# Side-chain replacements in an antibody against a STAS domain protein

The surface covered by this antibody Fv lay where a helix of the target, a STAS domain-containing protein from Gammaproteobacteria, ran through a short loop into a strand. It mixed charged side chains with exposed hydrophobic ones. All structures and binding effects described here were computed, not measured.

Target sequence: MTIAIKAEQGHAQVSIQDELTIYSAAEMKQALFEALCQFDSLDVDLEAIKEIDTAGVQLLLMLRNESVRLEKKVQLTKHSTAVIDVLETLNLVAALGDPILLPAGEK

Starting antibody: VH: QVQLVQSGAEVKKPGASVKVSCKASGYTFTDYNMHWVRQAPGQGLEWMGRIVPDVAYTKYAPRLQDRVTMTRDTSTSTVYMELSSLRSEDTAVYYCARFDYDPQTGLKSLSYWGQGTTVTVSS VL: DVVMTQSPLSLPVTLGQPASISCKSSQSLVDNDGNNNLNWFQQRPGQSPRRLIYKASTRASGVPDRFSGSGSGTDFTLKISRVEAEDVGVYYCMQTESPVRTFGQGTRLEIK

A model of the two together, with the target as the first chain:
């Protein structure tokens, strides 16, 4: 399994590793949504993602939408270069980007 | 039109339980969460908790979590709030309120309120 | 829990004059989208609460433009530019940033 979950008192630290693609999405969806049901908040660390496609991005959007419906907090953090590149290509940096770690490109 | 119609006033003795209902109409019941807020006489508003009616997930205020239970019946578009082990300080008006959350507009608030249900706890 | 502190708790105002109500939170109410999750409600005597403002400064539908909200982070203000007799009641702020929602103590607005 390319996902690791570390839990403490209604909060989960979630790390996604290697790929978030059409080939891993079903397994990843099950794990993420089970965590979302179990905990009041998730911190989803994207640092270890080496490959992501549009199915992976759709999964992150579904996770955000479900967190809204459940009135829970989900934060996506430490976006890898692969994640940033896909989000920029799809014009989704505002929706799914890390506001603290957004690229400091132009002033 | 969105309407939230609550059950009638209740008089209870200390130690009893009360179950207040809130029937929703004018929208798709499972698309919005329902919150409960109470107000003791002459006092401010106190958030009690909420239910996600689609899956019946609940979150309660920590001070009440041992005594409050929220449930729903999707076939009648009704939510329920039950408060057990009643004390005199539970005398209040109990409101249901629909929670609206729209990420596109940034709306995240209690948009529609029921008429309130007076619960009186006296010996 | 996020503590919401309103001031003043009692606000006598002359008809036609402005009114200002402060609300301070113990934590920032800014979400990941940059929105301030602070709401204002009005409760007229004998009535259910009514939403006035959401997102700190956005007026809800049907709310007169004499009501305005401002502020960000932890400090917020509700203003009524010209108080009318129908504005008598209690005003509450409420945060919706934390999953445990909390209200301020309320500010009772009265006509002098």
């Amino acid at each position: 399994m390319t996902i690791a979950i570390k839990a403490e008192q209604g909060h989960a630290q979630v790390s996604i590793q290697d790929e978030l693609t059409i080939y891993s999405a079903a397994e990843m969806k099950q794990a993420l949504f089970e965590a979302l049901c179990q905990f009041d908040s998730l911190d989803v660390d994207l640092e270890a993602i080496k490959e992501i496609d549009t199915a992976g991005v759709q999964l992150l959007l579904m996770l955000r939408n479900e967190s809204v419906r459940l009135e829970k907090k989900v934060q996506l953090t430490k976006h890898s270069t692969a994640v940033i590149d896909v989000l920029e290509t799809l014009n989704l940096v505002a929706a799914l980007g890390d506001p603290i770690l957004l690229p400091a490109g132009e002033k | 039109q969105v309407q939230l119609v609550q059950s009638g006033a209740e008089v209870k003795k200390p130690g009893a339980s009360v179950k207040v209902s809130c029937k929703a109409s004018g929208y798709t019941f499972t698309d919005y969460n329902m919150h409960w807020v109470r107000q003791a006489p002459g006092q401010g508003l106190e958030w009690m908790g909420r239910i996600v009616p689609d899956v019946a997930y609940t979150k309660y205020a920590p001070r009440l979590q041992d005594r409050v239970t929220m449930t729903r019946d999707t076939s009648t578009s009704t939510v329920y709030m039950e408060l057990s082990s009643l004390r005199s300080e539970d005398t209040a008006v109990y409101y249901c309120a629909r929670f609206d959350y729209d990420p596109q507009t940034g709306l995240k608030s209690l948009s529609y309120w029921g008429q309130g249900t007076t619960v009186t706890v006296s010996s | 829990d996020v503590v919401m502190t309103q001031s003043p708790l009692s606000l006598p105002v002359t008809l036609g004059q402005p009114a200002s109500i402060s609300c301070k939170s113990s934590q920032s109410l800014v979400d990941n989208d940059g929105n301030n999750n602070l709401n204002w409600f009005q409760q007229r005597p004998g009535q259910s609460p009514r939403r006035l403002i959401y997102k700190a400064s956005t007026r809800a539908s049907g709310v007169p433009d004499r009501f305005s909200g401002s502020g960000s982070g932890t400090d917020f203000t509700l203003k009524i530019s010209r108080v009318e007799a129908e504005d008598v009641g209690v005003y509450y702020c409420m945060q919706t940033e934390s999953p445990v929602r909390t209200f301020g103590q309320g500010t009772r607005l009265e006509i002098k």

Numbering is sequential along each chain. Antibody residues carry the label VH or VL, and unlabelled residues belong to the target.

In the starting model, the target's loop residue Glu71 was surrounded by VH Asn33, VH His35, VH Arg50, VH Phe99 and VL Arg101. The VH loops also covered Val68, Arg69 and Leu70 on the helix, while further salt bridges reached Asp40, Arg64 and Lys73. Each round modified the best design so far, called the reference, and was judged against it.

1. Predicted affinity for the VH Val52Tyr variant fell sharply. The valine, in CDR-H2, had rested against Leu70 on the target helix, whereas the tyrosine variant could not be placed reliably on the target. A large aromatic ring probably did not fit a space suited to a small branched side chain. The starting design remained the reference.

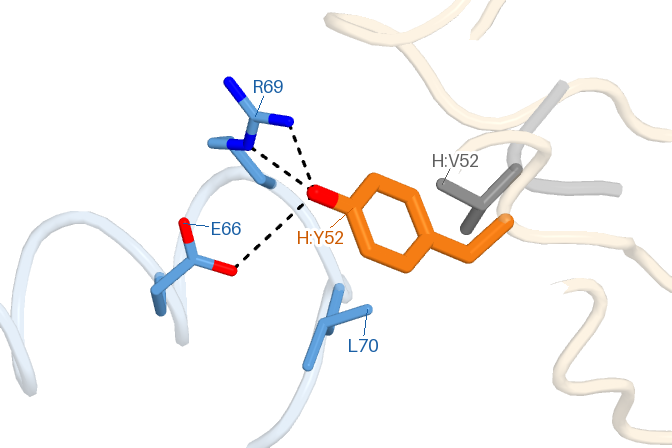
VH Val52Tyr, with the old side chain in gray, the new one in orange, and target Glu66, Arg69 and Leu70 in blue. These views use one predicted model apiece and draw its polar contacts as dashes; the text counts only contacts that most of the models share.

2. The complex bearing VH Asp54Asn was likely far looser than that of the reference. This CDR-H2 aspartate had formed a salt bridge with Arg69, and without it no dependable binding mode emerged. Asparagine has nearly the same shape but no charge, which suggested that the charge was what mattered. Aspartate stayed.

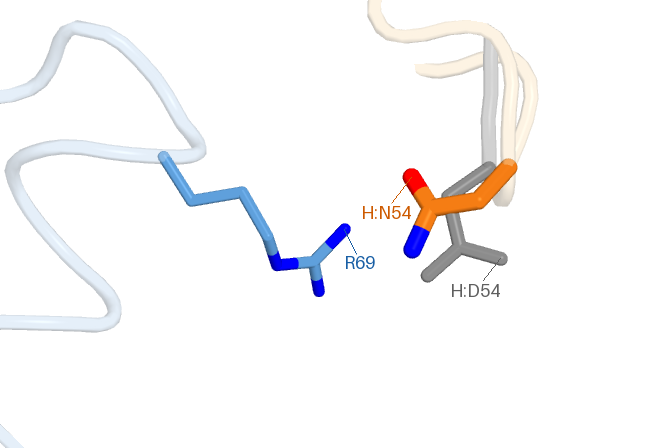
VH Asp54Asn beside target Arg69, with the variant laid onto the reference pose.

3. With VH Tyr57Leu/VL Arg101Lys, binding was predicted to improve. In CDR-H2, leucine took over the tyrosine's packing against Leu70, and in CDR-L3, lysine preserved the arginine's salt bridge to Glu71. Both smaller side chains suited their partners chemically, but the contacts did not explain the gain, and neither replacement could be credited alone. The double variant became the reference.

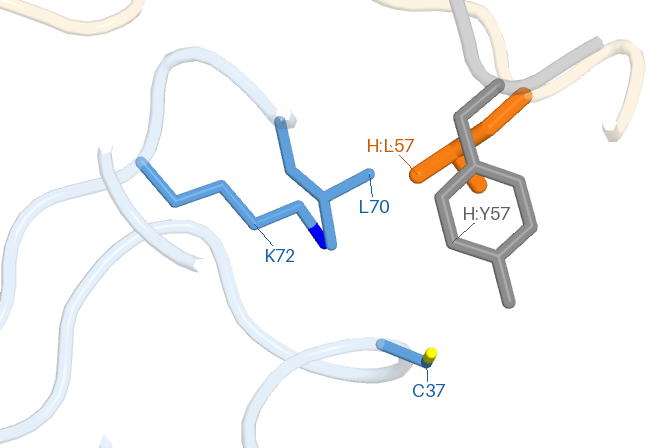
VH Tyr57Leu with target Cys37, Leu70 and Lys72.

4. VH Arg50Ile greatly weakened modelled binding and was dropped. The CDR-H2 arginine had done three jobs: it hydrogen-bonded to the Leu70 backbone, lay against Glu71 and paired with that residue's charge. Isoleucine kept only the packing, and the antibody shifted on the target. A hydrocarbon side chain apparently could not stand in for the polar interactions.

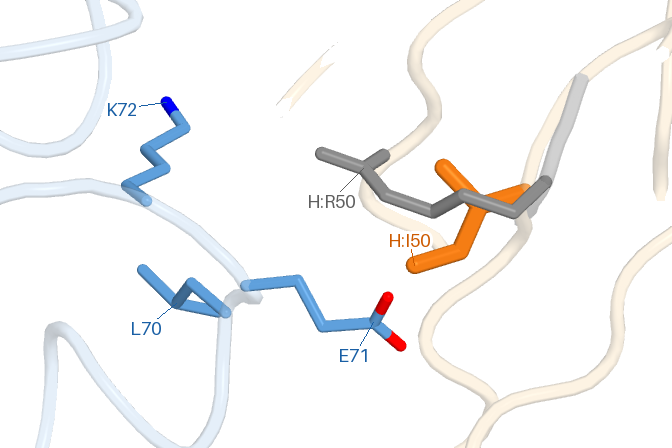
VH Arg50Ile with target Leu70, Glu71 and Lys72.

5. Carrying VH Phe99Arg/VL Glu97Ala, the antibody was expected to bind far worse than the reference. The CDR-H3 phenylalanine had packed against Glu71, and the CDR-L3 glutamate had paired with Lys73 on the strand. No trustworthy complex was obtained for the variant. Alanine cannot form a salt bridge, but this round could not divide the loss between the replacements. Neither was kept.

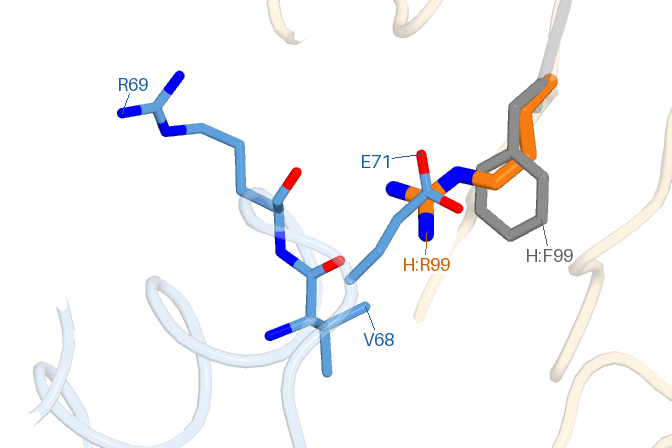
VH Phe99Arg laid onto the reference pose, with target Val68, Arg69 and Glu71.

6. Benchmarked against the reference, the VH Arg50Ser variant ranked far lower for predicted binding. Its position on the target was uncertain. Serine is polar, but it is uncharged and probably too short to reproduce the bonds to Glu71 and the Leu70 backbone. Together with the isoleucine result, this pointed to a need for the reach and charge of arginine, which was retained.

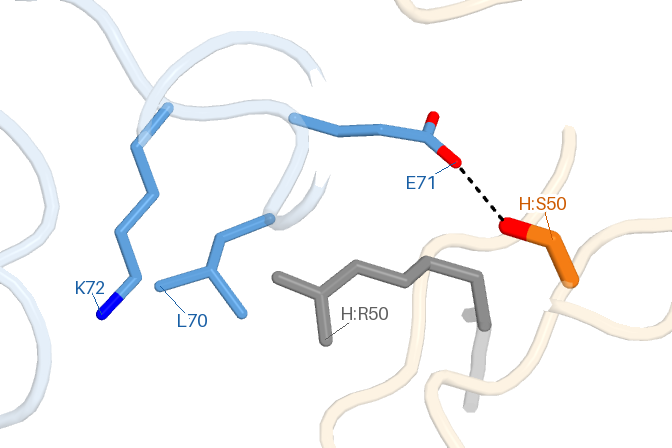
VH Arg50Ser with target Leu70, Glu71 and Lys72.

7. Predicted affinity for the VH Leu57Glu variant stayed about the same. Glutamate leaned on Leu70 as leucine had, presumably through its methylene groups. Elsewhere, VH Val55 gained contact with Arg69 and VH Pro103 with Val68, without a net benefit. The position seemed tolerant of quite different side chains, and the reference kept its leucine.

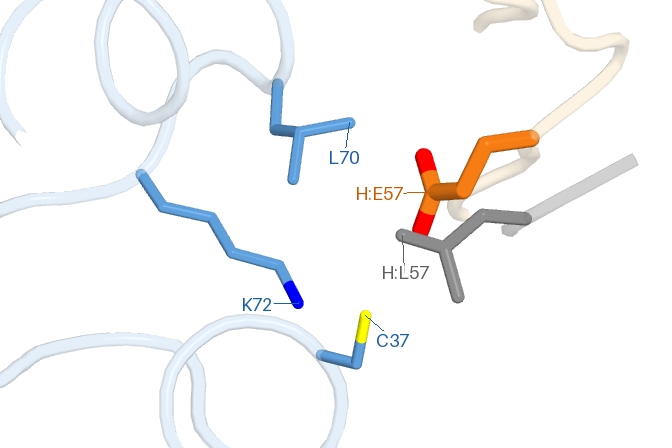
VH Leu57Glu with target Cys37, Leu70 and Lys72.

8. With VH Asp54Gln, the modelled complex was likely much looser than with the reference. Where aspartate had paired with Arg69, glutamine left the antibody without a convincing placement. Neutral amides of two lengths had now fared alike, strengthening the inference that this position needed a negative charge. The variant was set aside.

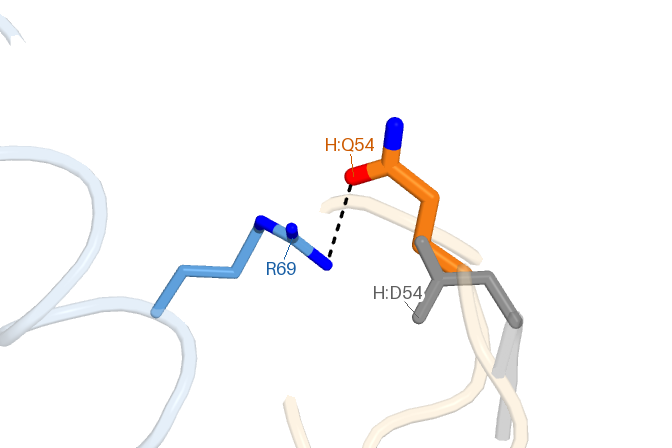
VH Asp54Gln with target Arg69.

9. VL Asn32Asp was predicted to compromise binding severely and was not kept. In the reference, this CDR-L1 asparagine hydrogen-bonded to the backbone of Val74 on the strand. Aspartate held no lasting contact, perhaps because it cannot donate a hydrogen bond as an amide can. The antibody also moved: VL Pro99 came against Glu71, but VH Asn33 and VH His35 lost their hydrogen bonds to that residue, and VH Arg50 lost its packing there. VH Asp54 ended up near the like charge of Glu66.

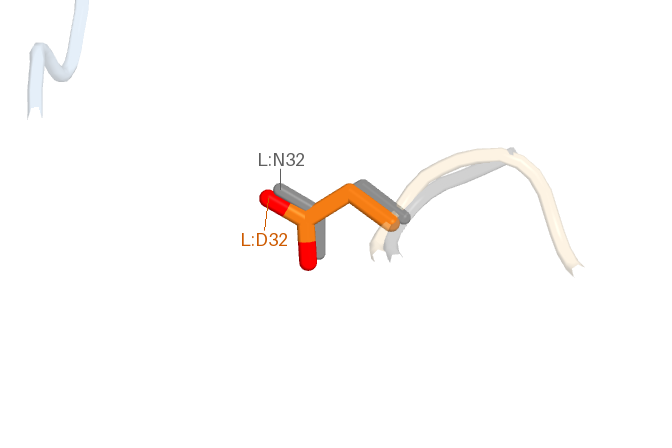
VL Asn32Asp, with the reference antibody laid onto the new pose and no target residue close enough to draw.

10. VH Val55Ile improved computed binding. The CDR-H2 valine had made no consistent contact, while isoleucine, one carbon larger, just grazed Cys37 and Leu70. It may have extended the hydrophobic cover over these helical residues, although such light contact explained the gain only in part. The replacement joined the reference.

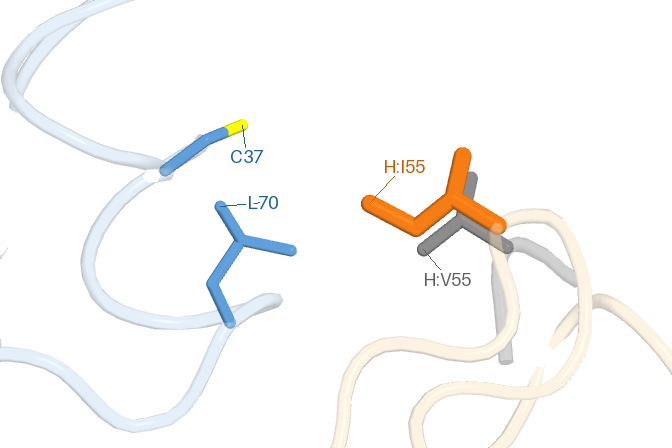
VH Val55Ile with target Cys37 and Leu70.

11. Carrying VH Pro103Leu, the antibody was predicted to bind better than the reference. This CDR-H3 proline had touched Val68 in the starting design but had no stable contact in the current reference. Leucine settled against both Asn65 and Val68, about one helical turn apart. Its longer nonpolar side chain probably reached surface that the compact proline ring could not. This variant became the reference.

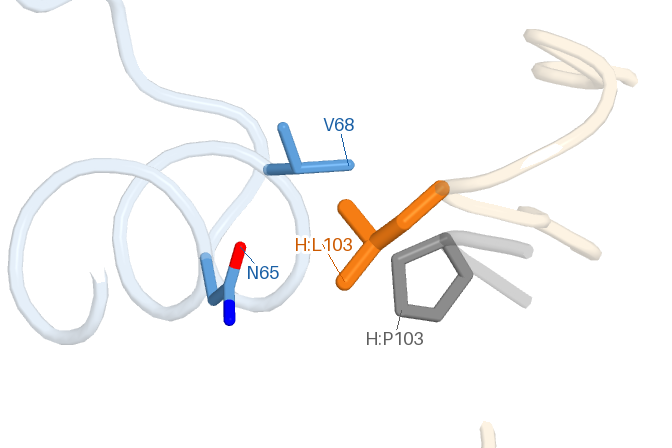
VH Pro103Leu with target Asn65 and Val68.

12. Set against the reference, the VH Tyr101Trp variant ranked about equally for modelled binding. Either aromatic side chain at this CDR-H3 position lay across Val68 and Arg69. The larger ring system found no additional partner, which suggested that tyrosine already covered the useful surface. Tyrosine was kept.

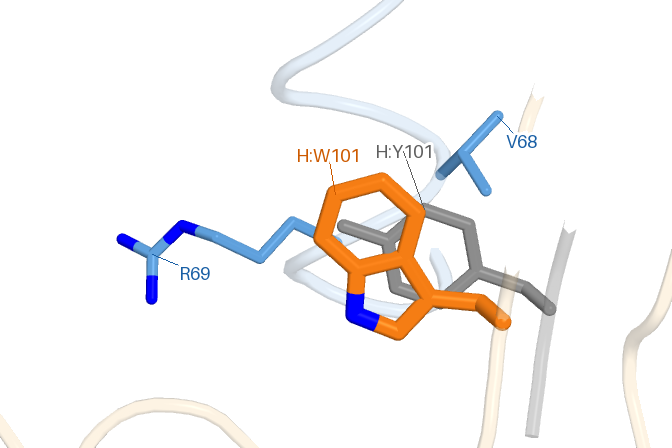
VH Tyr101Trp with target Val68 and Arg69.

13. Computed affinity for the VL Asp33Glu variant was essentially unchanged. Both acids formed a salt bridge from CDR-L1 to Arg64 on the helix. The long, flexible arginine could presumably accommodate the extra methylene group while the charge pairing persisted. Aspartate remained in the reference.

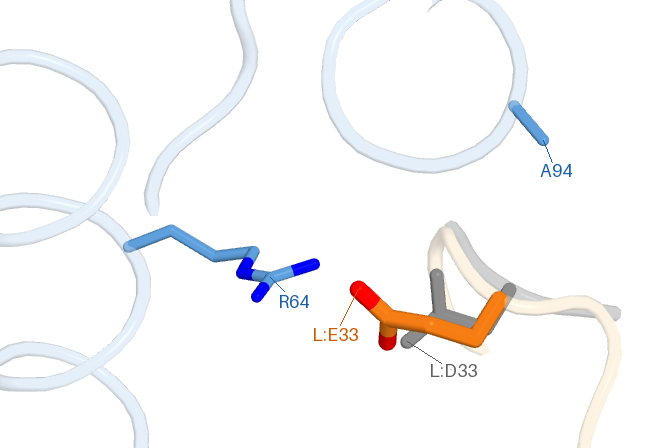
VL Asp33Glu with target Arg64 and Ala94.

14. The complex bearing VL Pro99Phe was predicted to be far looser than that of the reference. The CDR-L3 proline had fitted against Asp40 and Lys73, whereas phenylalanine lay against Glu71. VH Lys59 also lost its packing with Asp40, and VL Asn32 its hydrogen bond to the Val74 backbone. Added bulk or the loss of proline's backbone constraint may have disturbed these other contacts. Proline stayed.

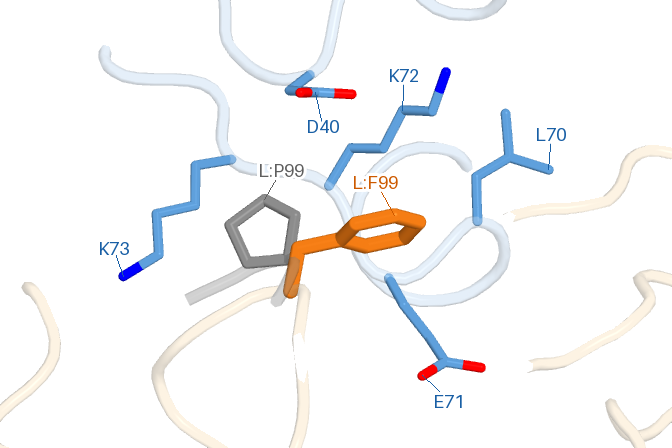
VL Pro99Phe with target Asp40, Leu70, Glu71, Lys72 and Lys73.

15. With VL Lys101His, binding was expected to suffer. The salt bridge to Glu71 gave way to a hydrogen bond, and VH His35 no longer packed against that glutamate. Histidine is shorter than lysine or arginine and mostly uncharged at neutral pH, so it probably made a poorer partner for the carboxylate. Lysine was retained.

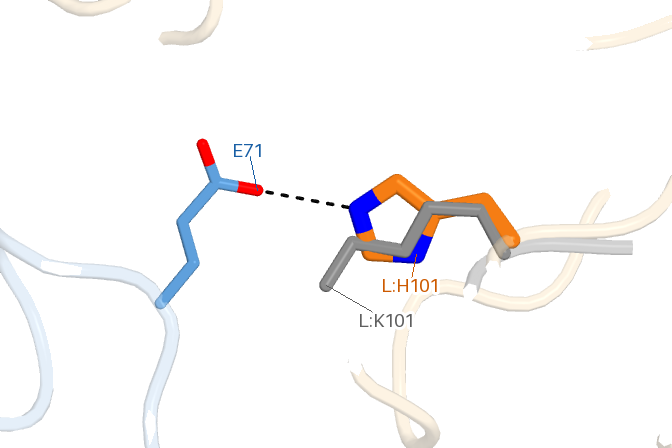
VL Lys101His with target Glu71.

16. VH Leu103Phe/VL Asn32Asp strongly weakened predicted binding. Phenylalanine kept the contact with Asn65 but lost Val68. Aspartate only brushed Val74 and Gln75, where the asparagine in this reference had hydrogen-bonded to both. Because VL Asn32Asp had been damaging alone in round 9, it was a plausible cause, and the phenylalanine's own effect remained unknown. Neither was carried forward.

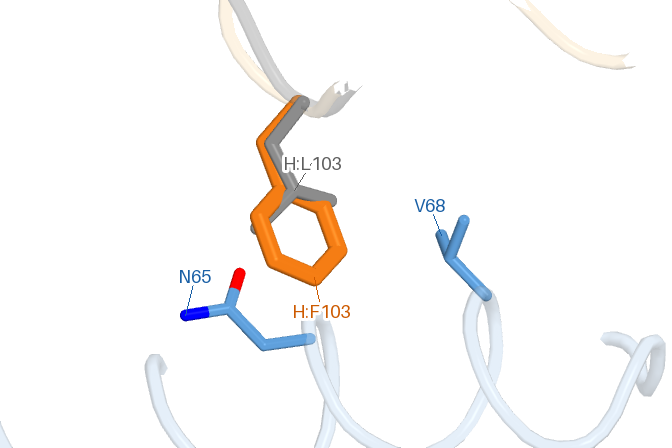
VH Leu103Phe with target Asn65 and Val68.

17. Carrying VH Phe99Arg/VL Asn32Glu, the antibody was modelled to bind much like the reference. Arginine maintained the packing against Glu71, added a salt bridge to it and hydrogen-bonded to the backbones of Val68 and Arg69. Glutamate gave up the asparagine's hydrogen bonds and merely skimmed Arg64, Val74 and Gln75, while VH His35 lost its packing with Glu71. Gains may have offset losses, although neither replacement was tested alone. Arginine could evidently be accommodated here, casting suspicion on VL Glu97Ala in round 5. The reference stood.

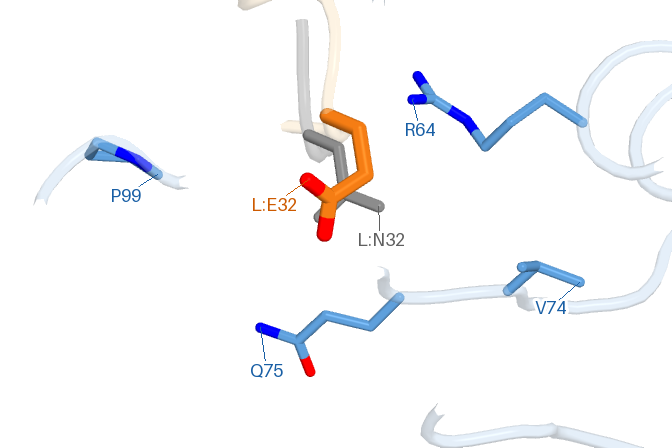
VL Asn32Glu with the target's Arg64, Val74, Gln75 and Pro99.

The best design overall was the reference established in round 11, which carried VH Val55Ile/VH Tyr57Leu/VH Pro103Leu/VL Arg101Lys. It ranked far above the starting antibody for predicted binding, and its interface was modelled with confidence.

Final antibody: VH: QVQLVQSGAEVKKPGASVKVSCKASGYTFTDYNMHWVRQAPGQGLEWMGRIVPDIALTKYAPRLQDRVTMTRDTSTSTVYMELSSLRSEDTAVYYCARFDYDLQTGLKSLSYWGQGTTVTVSS VL: DVVMTQSPLSLPVTLGQPASISCKSSQSLVDNDGNNNLNWFQQRPGQSPRRLIYKASTRASGVPDRFSGSGSGTDFTLKISRVEAEDVGVYYCMQTESPVKTFGQGTRLEIK

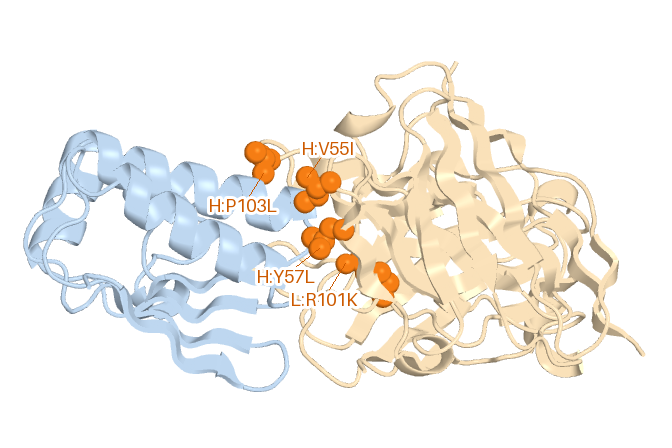
The whole final complex, with the target in pale blue, the antibody in pale orange and the side chains that differ from the start as orange spheres.

For this target, the predictions favored a positive, hydrogen-bonding pocket around Glu71. VH Arg50 and VL Lys101 supplied long cationic side chains, VH Asn33 and VH His35 supplied hydrogen bonds, and VH Phe99 provided packing. Around that center, they favored an acid at VH 54 facing Arg69, an asparagine at VL 32 bonding to the strand, and a proline at VL 99. Either acid served at VL 33 opposite Arg64. The salt bridges from VH Lys59 to Asp40 and from VL Glu97 to Lys73 persisted, though neither was probed alone.

Along the helix, the models preferred aliphatic side chains of moderate size: valine at VH 52 and isoleucine at VH 55 near Leu70, and leucine at VH 103 over Asn65 and Val68. VH 57 accepted leucine or glutamate, and VH 101 tyrosine or tryptophan. The predictions argued against removing the charge at VH 50, VH 54 or VL 101, placing aspartate at VL 32, or putting a bulky aromatic ring at VH 52 or VL 99.